The target is a Gcp-like domain-containing protein from Candidatus Levybacteria.

Target sequence: MVRLTIDTTDSAQVMVGLCIDEKEDKIVQDVERGNSQKVLLLIDTLLKQNRLHPTEIDEVEVNSGPGSFTGIKVGVSLANALGFALNVPVNGGISAKPKYE

Starting minibinder: NNLSSEEVFKIRVKAFQEIFDSLPNKEEKIKLLKKYIEETEDKIEEIEKTADEEDEEDPELEEFIINLSLLVVFKVELDKVELEQ

Predicted starting complex, target first:
Amino acid sequence: MVRLTIDTTDSAQVMVGLCIDEKEDKIVQDVERGNSQKVLLLIDTLLKQNRLHPTEIDEVEVNSGPGSFTGIKVGVSLANALGFALNVPVNGGISAKPKYE
Amino acid sequence: NNLSSEEVFKIRVKAFQEIFDSLPNKEEKIKLLKKYIEETEDKIEEIEKTADEEDEEDPELEEFIINLSLLVVFKVELDKVELEQ
Repeated sequence: MVRLTIDTTDSAQVMVGLCIDEKEDKIVQDVERGNSQKVLLLIDTLLKQNRLHPTEIDEVEVNSGPGSFTGIKVGVSLANALGFALNVPVNGGISAKPKYE
Repeated sequence: NNLSSEEVFKIRVKAFQEIFDSLPNKEEKIKLLKKYIEETEDKIEEIEKTADEEDEEDPELEEFIINLSLLVVFKVELDKVELEQ
């Protein structure tokens, strides 16, 4: 069981995590505004560190908010695109919905 | 009739999928995916030069989201195709 976790709700940092059968690994990167591309890079890095391909992800979790409007929008959209492309649940469903407040 | 960014994304994916499914072999599929990845990365980079991150109603933010979402689809599909026998 491989779960990918994404949290972009804080404008000062980005978090991506993997849970592999109970083992956890994560990257938290301090960032300035406009870090949306870096989330994909961090996910790729985290998968490579754990010798996994994207197709091995079984579920995606994303922090839907509240928090940074732009951050939530990017993180939720990225998670939903992953869930769509991989045909896996996002926050236990078909897609996550942003909570801006 | 204005379409949401989610609706635009789904329309663009459907158009891509029709072309992709029509290709005769793995090599042609990889070639298309690499082309679309490069074009999408270039588009994202162009948008980032002009986007106003503080404007929640910035139409370029919506375009950025659509292209980021498409990039995910294309990269995942490339991984799938490259792993096929």

All structures and binding effects here come from computation rather than measurement.

## Step 1: I44L, E45D, D79E

The starting design is our first reference. Its Ile44 rests on target Gln37, which Glu45 grazes, while Asp79 touches target Pro54 and hydrogen-bonds to His53 and Thr55. With these mutations, the binder is expected to bind about as tightly, so the reference stays. Asp45 gains a hydrogen bond to Gln37 and Glu79 loses the one to Thr55, perhaps an even trade.

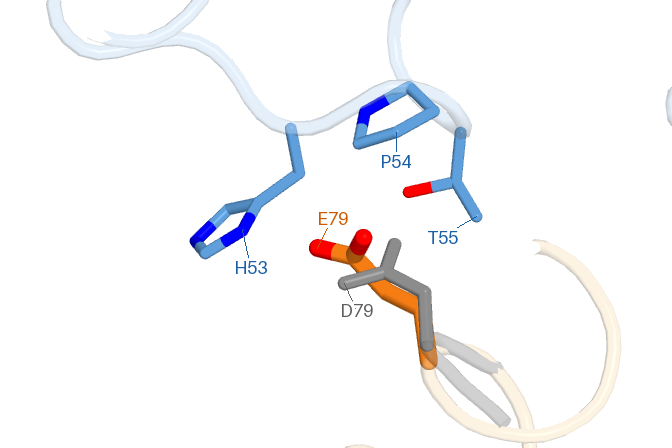
D79E beside target His53, Pro54 and Thr55, with the old side chain gray, the new one orange and target residues blue. Here and below, any dashes link polar atoms that lie close in one sampled model; a bond that most other predictions lack is treated as absent in the text.

## Step 2: E48M, E54D, I65T

Binder Glu48 skims target Gly34 and Gln37, Glu54 forms a salt bridge with Arg33, and Ile65 lies against Lys73, Val74 and Ser77. Predicted binding stays level, and the mutations are dropped. The smaller Thr65 keeps only Lys73, but Met48 settles onto Gly34, possibly compensating, and Asp54 preserves the bridge.

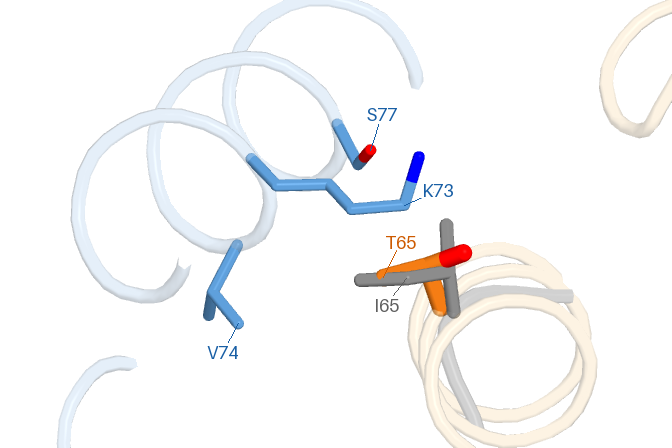
I65T with target Lys73, Val74 and Ser77.

## Step 3: F64K, S69A, L83K

On the binder's third helix, Phe64 meets target Ser36, Ser69 brushes Ser77 and Ala81, and Leu83 leans on His53. Modelled engagement likely remains steady, leaving the reference unchanged. Both lysines make only glancing contact, while binder Glu48 picks up a hydrogen bond to Ser36. The two hydrophobic side chains may contribute little.

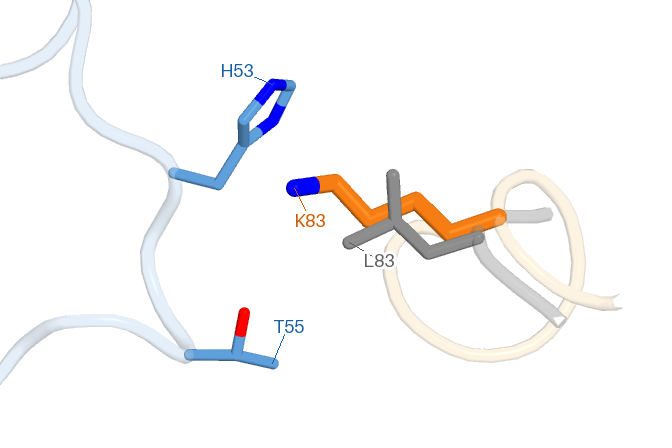
L83K with target His53 and Thr55.

## Step 4: E54D, L61M, S69A

In the reference, Glu54 pairs with target Arg33, Leu61 touches Lys73, and Ser69 sits at the edge of Ser77 and Ala81. Predicted binding stays put, and nothing carries forward. Met61 shifts to target Thr70, and this time Asp54 loses the salt bridge, suggesting that this pairing is dispensable.

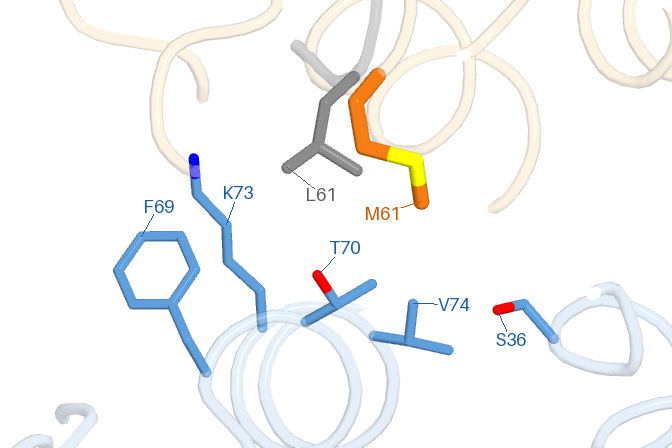
L61M among target Ser36, Phe69, Thr70, Lys73 and Val74.

## Step 5: E54D, E56P, I65F, K80R

Besides the Glu54 bridge to target Arg33, this step alters Glu56, which touches target Phe69; Ile65, on Lys73, Val74 and Ser77; and Lys80, which meets Thr55 and hydrogen-bonds to Ala85's backbone. The model says the set likely enhances binding, and all four mutations enter the new reference.

Pro56 and Arg80 keep their predecessors' contacts, Asp54 has no steady partner, and Phe65 covers Lys73 and Val74. Binder Glu41 and Glu48 gain contacts around target Gly34 to Gln37, though Glu62 loses its bridge to Lys73. Proline may stiffen the binder's loop, and the ring may suit the greasy patch, but neither effect is isolated.

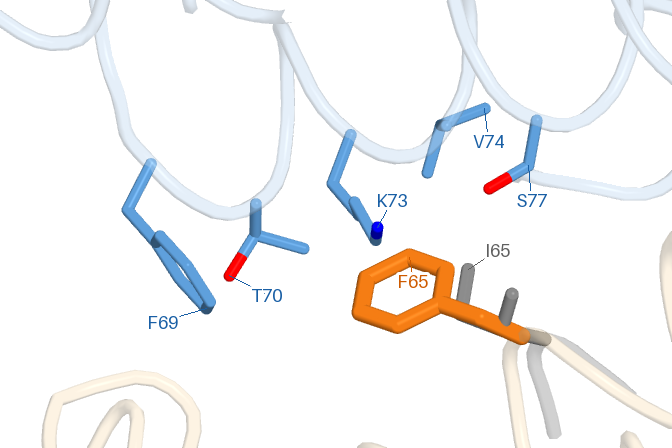
I65F with target Phe69, Thr70, Lys73, Val74 and Ser77.

## Step 6: E53Q, P56Y, V72F, L83Y

Binder Glu53 bridges to target Arg33 and touches Thr70, while Val72 nestles among Leu40, Ala81 and Leu82. Pro56 and Leu83 meet target Phe69 and His53. This variant is expected to bind less tightly and is set aside. The tyrosines keep those partners, but neutral Gln53 loses the bridge. Phe72 reaches target Ile43 and Leu78 as binder Val73 and Val76 lose contacts, so its bulk may nudge the helix away.

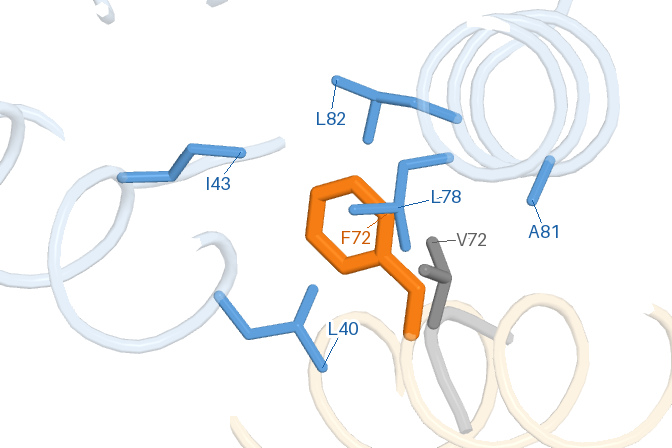
V72F among target Leu40, Ile43, Leu78, Ala81 and Leu82.

## Step 7: N2H, S5D, E48D

Binder Asn2 and Ser5 have no steady partners, whereas Glu48 touches target Gly34 and hydrogen-bonds to Ser36. Computed binding holds level, so the reference stands. His2 stays free, Asp5 just reaches target Lys73, and the shorter Asp48 loses its contacts, apparently at little cost.

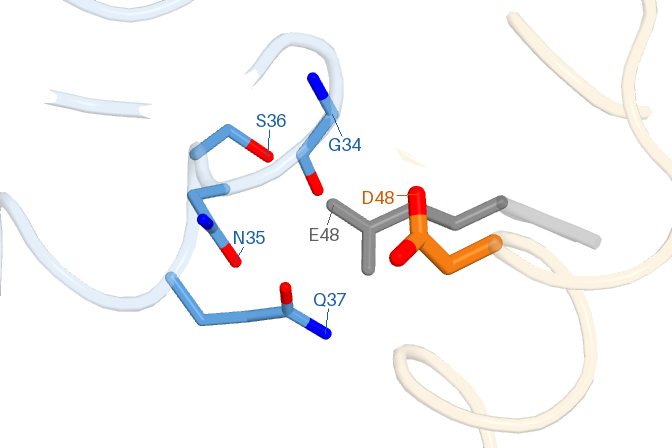
E48D near target Gly34, Asn35, Ser36 and Gln37.

## Step 8: E53A, L71F, K75E

Binder Glu53 holds target Arg33 and Thr70, while Leu71 presses on Leu40 and Lys75 grazes it. Predicted engagement fades, and the variant is discarded. Phe71 still meets Leu40, Glu75 has no steady partner, and Ala53 retains only a backbone hydrogen bond to Thr70. Removing the acid opposite Arg33 is a plausible cause.

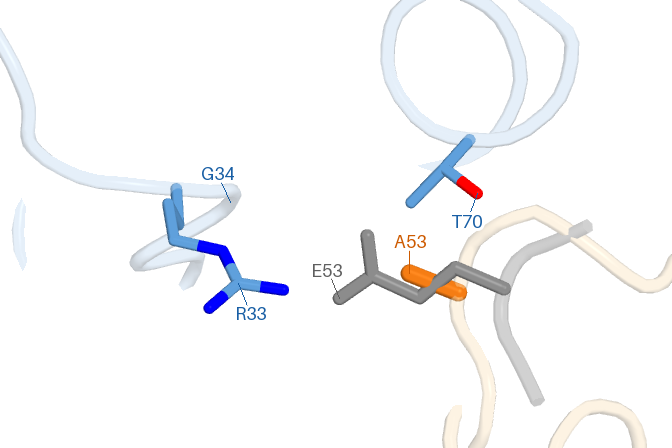
E53A with target Arg33, Gly34 and Thr70.

## Step 9: E53K, F64W, V72H, L83I

Binder Glu53 pairs with target Arg33, Phe64 meets Ser36, Val72 sits among Leu40, Ala81 and Leu82, and Leu83 touches His53. Predicted binding goes down sharply, and the reference stays. The model cannot place this binder reliably, so new contacts are unknown. Lysine facing arginine and polar histidine in a hydrophobic patch are both reasonable suspects.

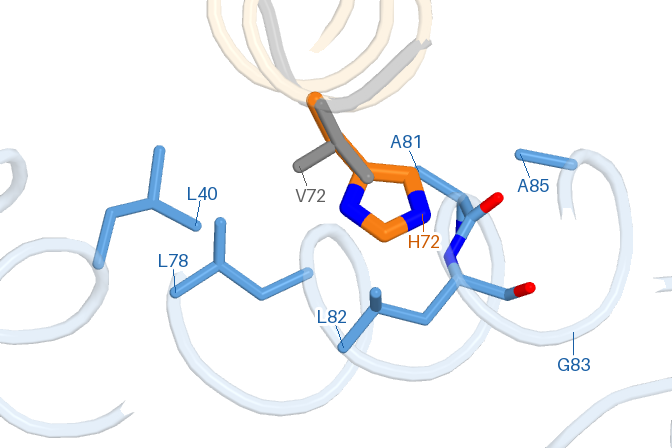
V72H, laid onto the reference's pose, near target Leu40, Leu78, Ala81, Leu82, Gly83 and Ala85.

## Step 10: E45Q, E48S, D79I

Binder Glu45 skims target Gln37, Glu48 hydrogen-bonds to Ser36, and Asp79 bonds to His53 beside Pro54. According to the model, these mutations likely have little effect on binding, and none is kept. Gln45 still skims Gln37, Ser48 disengages, and Ile79 touches only Pro54. The lost hydrogen bonds may be worth little because water can replace them.

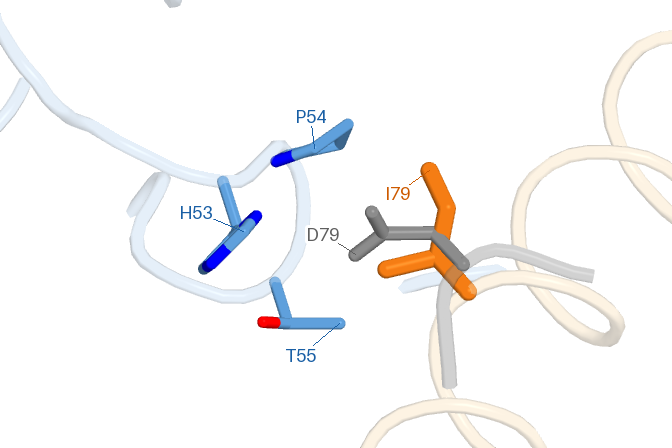
D79I with target His53, Pro54 and Thr55.

## Step 11: F65D, D79Y, R80M, L83N

Binder Phe65 covers target Lys73 and Val74, Asp79 and Leu83 meet His53, and Arg80 reaches Thr55 and Ala85's backbone. The variant is expected to bind far less tightly and is dropped. Tyr79 keeps a hydrogen bond to His53, Met80 loses the one to Ala85, and Asn83 disengages. Asp65 gains a salt bridge to Lys73 and a hydrogen bond to Ser77, but these may not repay the cost of putting a charge in a greasy spot.

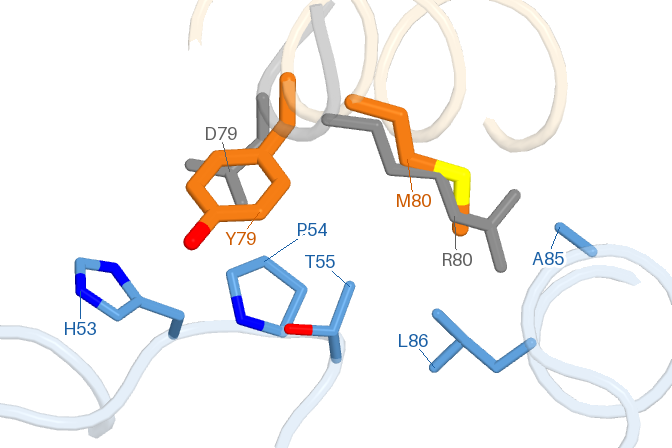
D79Y and R80M with target His53, Pro54, Thr55, Ala85 and Leu86.

## Step 12: S5D, E41Q, F64V

Binder Ser5 has no steady partner, Glu41 touches target Gln37 and makes a backbone hydrogen bond to it, and Phe64 meets Ser36. Predicted binding rises, making this the new reference. Asp5 forms a salt bridge with target Lys73, Gln41 keeps its contacts, and Val64 only brushes Ser36. Binder Phe65, Leu68 and Lys75 gain packing, so the helix may seat better. S5D brought no gain in step 7, so its surroundings probably matter.

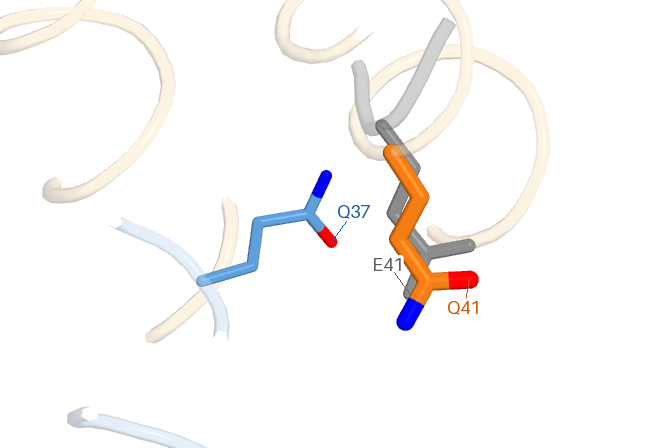
E41Q beside target Gln37.

## Step 13: E48L, L68M, R80G

Binder Glu48 hydrogen-bonds to target Ser36, Leu68 fits among Ser36, Gln37, Val74 and Leu78, and Arg80 meets Thr55 and Ala85. Modelled engagement weakens, so the reference holds. Leu48 and Gly80 lose their contacts, and Met68 gives up Gln37. A looser fit at 68 could contribute, as could glycine's tendency to destabilize helices.

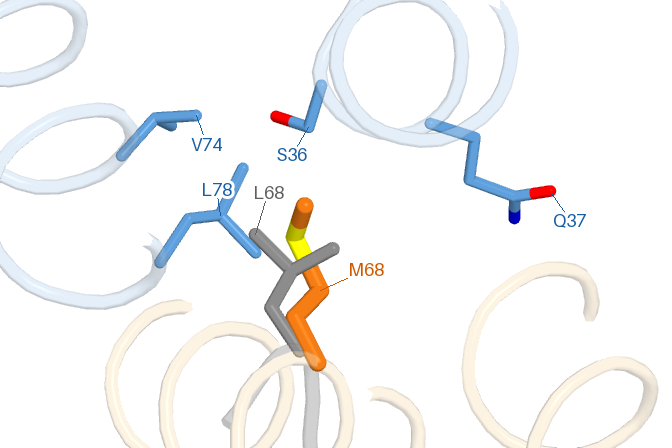
L68M among target Ser36, Gln37, Val74 and Leu78.

## Step 14: I44V, F65Y, L68F

Binder Ile44 rests on target Gln37, Phe65 spans Thr70, Lys73 and Val74, and Leu68 fills the neighboring site by Val74 and Leu78. Predicted binding goes down steeply, and the mutations are discarded. Val44 makes only faint contact, Tyr65 keeps just Lys73, and Phe68 swaps Gln37 for Leu40. Enlarging two side chains a helical turn apart may crowd the interface.

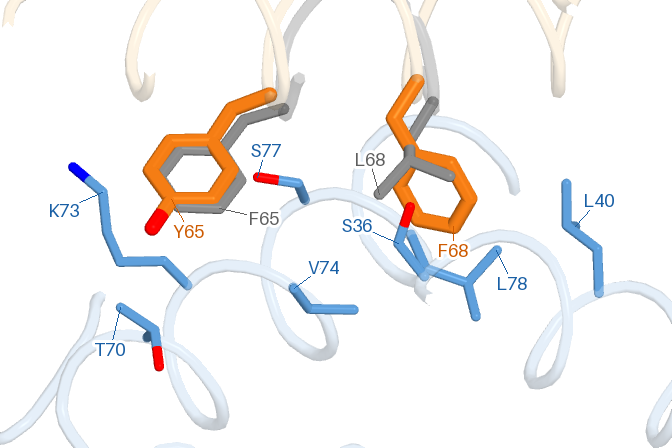
L68F and F65Y with target Ser36, Leu40, Thr70, Lys73, Val74, Ser77 and Leu78.

## Step 15: E48D, F65M, R80M

Binder Glu48 bonds to target Ser36, Phe65 covers Thr70, Lys73 and Val74, and Arg80 bonds to Ala85's backbone. The model suggests binding is essentially unchanged, and the reference remains. Here Asp48 keeps the Ser36 bonds, while Met80 touches only Thr55. Met65 lies on Lys73, Val74 and Ser77, suggesting that a hydrophobic side chain serves there without being aromatic.

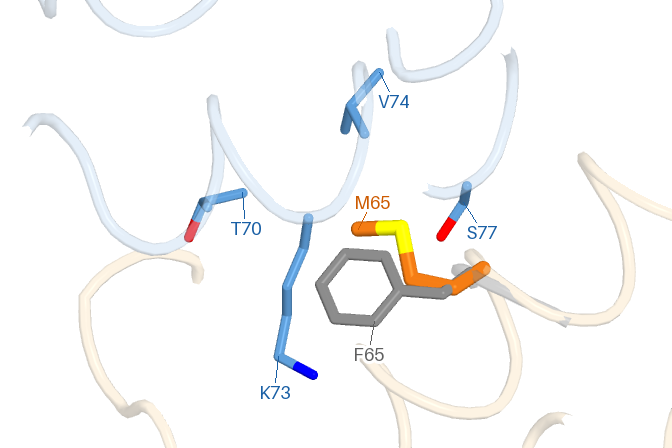
F65M with target Thr70, Lys73, Val74 and Ser77.

## Step 16: I44V, E48P, E53H, L61M

Binder Ile44 meets target Gln37, Glu48 bonds to Ser36, Glu53 links Arg33, Gly34 and Thr70, and Leu61 grazes Thr70. Weaker binding is expected, and the variant is set aside. Val44 and Met61 change little, but Pro48 disengages and His53 on the binder keeps only its backbone bond to Thr70. The missing acid may matter again, and proline could distort the second helix.

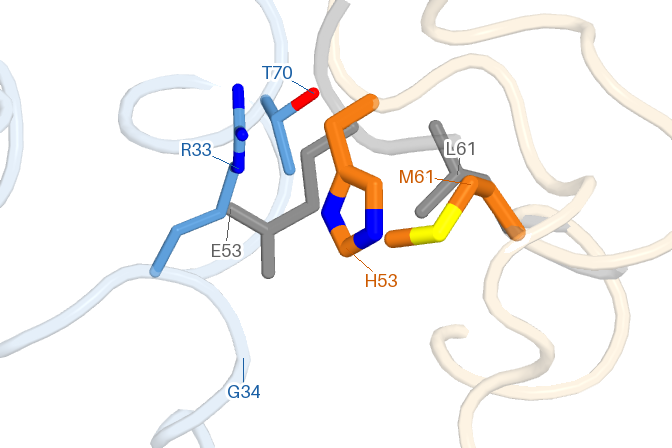
E53H and L61M with target Arg33, Gly34 and Thr70.

## Step 17: Q41I, E53S, D54S, L68V

Binder Gln41 meets target Gln37, Glu53 and Asp54 now both bridge to Arg33, and Leu68 touches Ser36, Gln37, Val74 and Leu78. Predicted binding drops heavily, so nothing is kept. Ile41 loses the backbone hydrogen bond, both salt bridges vanish, and Val68 no longer reaches Gln37 or Val74. Losing charge pairing and packing together probably explains the size of the fall.

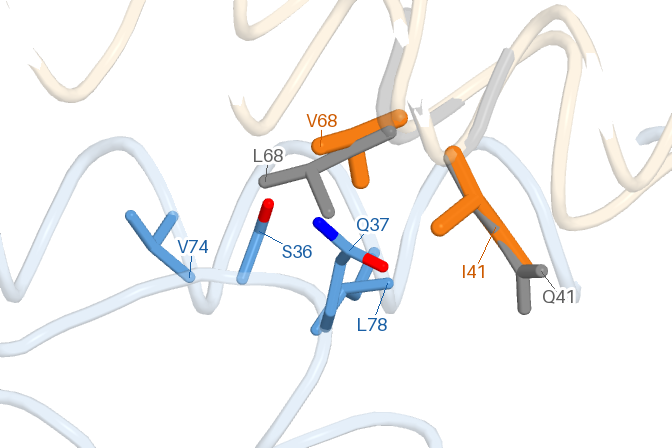
L68V and Q41I with target Ser36, Gln37, Val74 and Leu78.

## Step 18: Q17Y, E48D, E62H

Binder Gln17 has no steady partner, Glu48 touches target Gly34 and bonds to Ser36, and Glu62 grazes Lys73. Modelled engagement likely intensifies, and all three mutations carry forward. Asp48 holds the Ser36 bonds, while Tyr17 and His62 merely brush target Phe84 and Phe69. Binder Leu61 and Phe65 now pack against Phe69, which may help, though no single mutation can be credited.

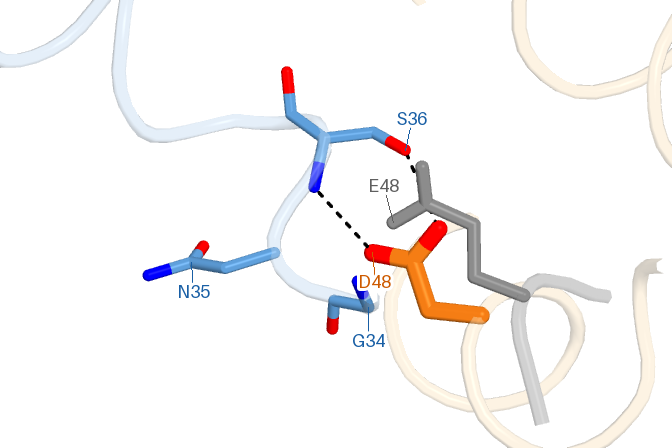
E48D with target Gly34, Asn35 and Ser36.

## What this target wants

The best design combines steps 5, 12 and 18. It is predicted to bind far better than the start, with a confidently modelled interface.

Final minibinder: NNLSDEEVFKIRVKAFYEIFDSLPNKEEKIKLLKKYIEETQDKIEEIDKTADEDDPEDPELHEVFINLSLLVVFKVELDRVELEQ

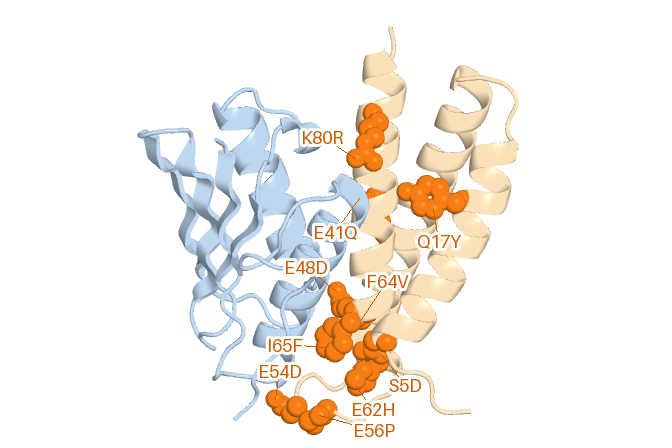
The final complex, with the target pale blue, the binder pale orange and side chains that differ from the start as orange spheres.

The predictions favor a well-fitted hydrophobic face on the binder's third helix: phenylalanine or methionine at 65 over target Lys73 and Val74, leucine at 68 beside Val74, and compact valine at 72 against Leu40, Ala81 and Leu82. Binder Phe9, Val13, Val73 and Val76, never varied, extend that face over target Phe84 to Leu86.

They also favor glutamate at binder position 53, facing target Arg33. Every variant replacing it fares worse, though always alongside other mutations. Aspartate at 5 can pair with target Lys73, and an acid at 48 can hydrogen-bond to Ser36, although 48, like 54, 64 and 79, tolerates change.

The modelled results argue against removing or reversing the charge at 53, placing aspartate or tyrosine at 65, replacing Leu68, or putting a ring at 72.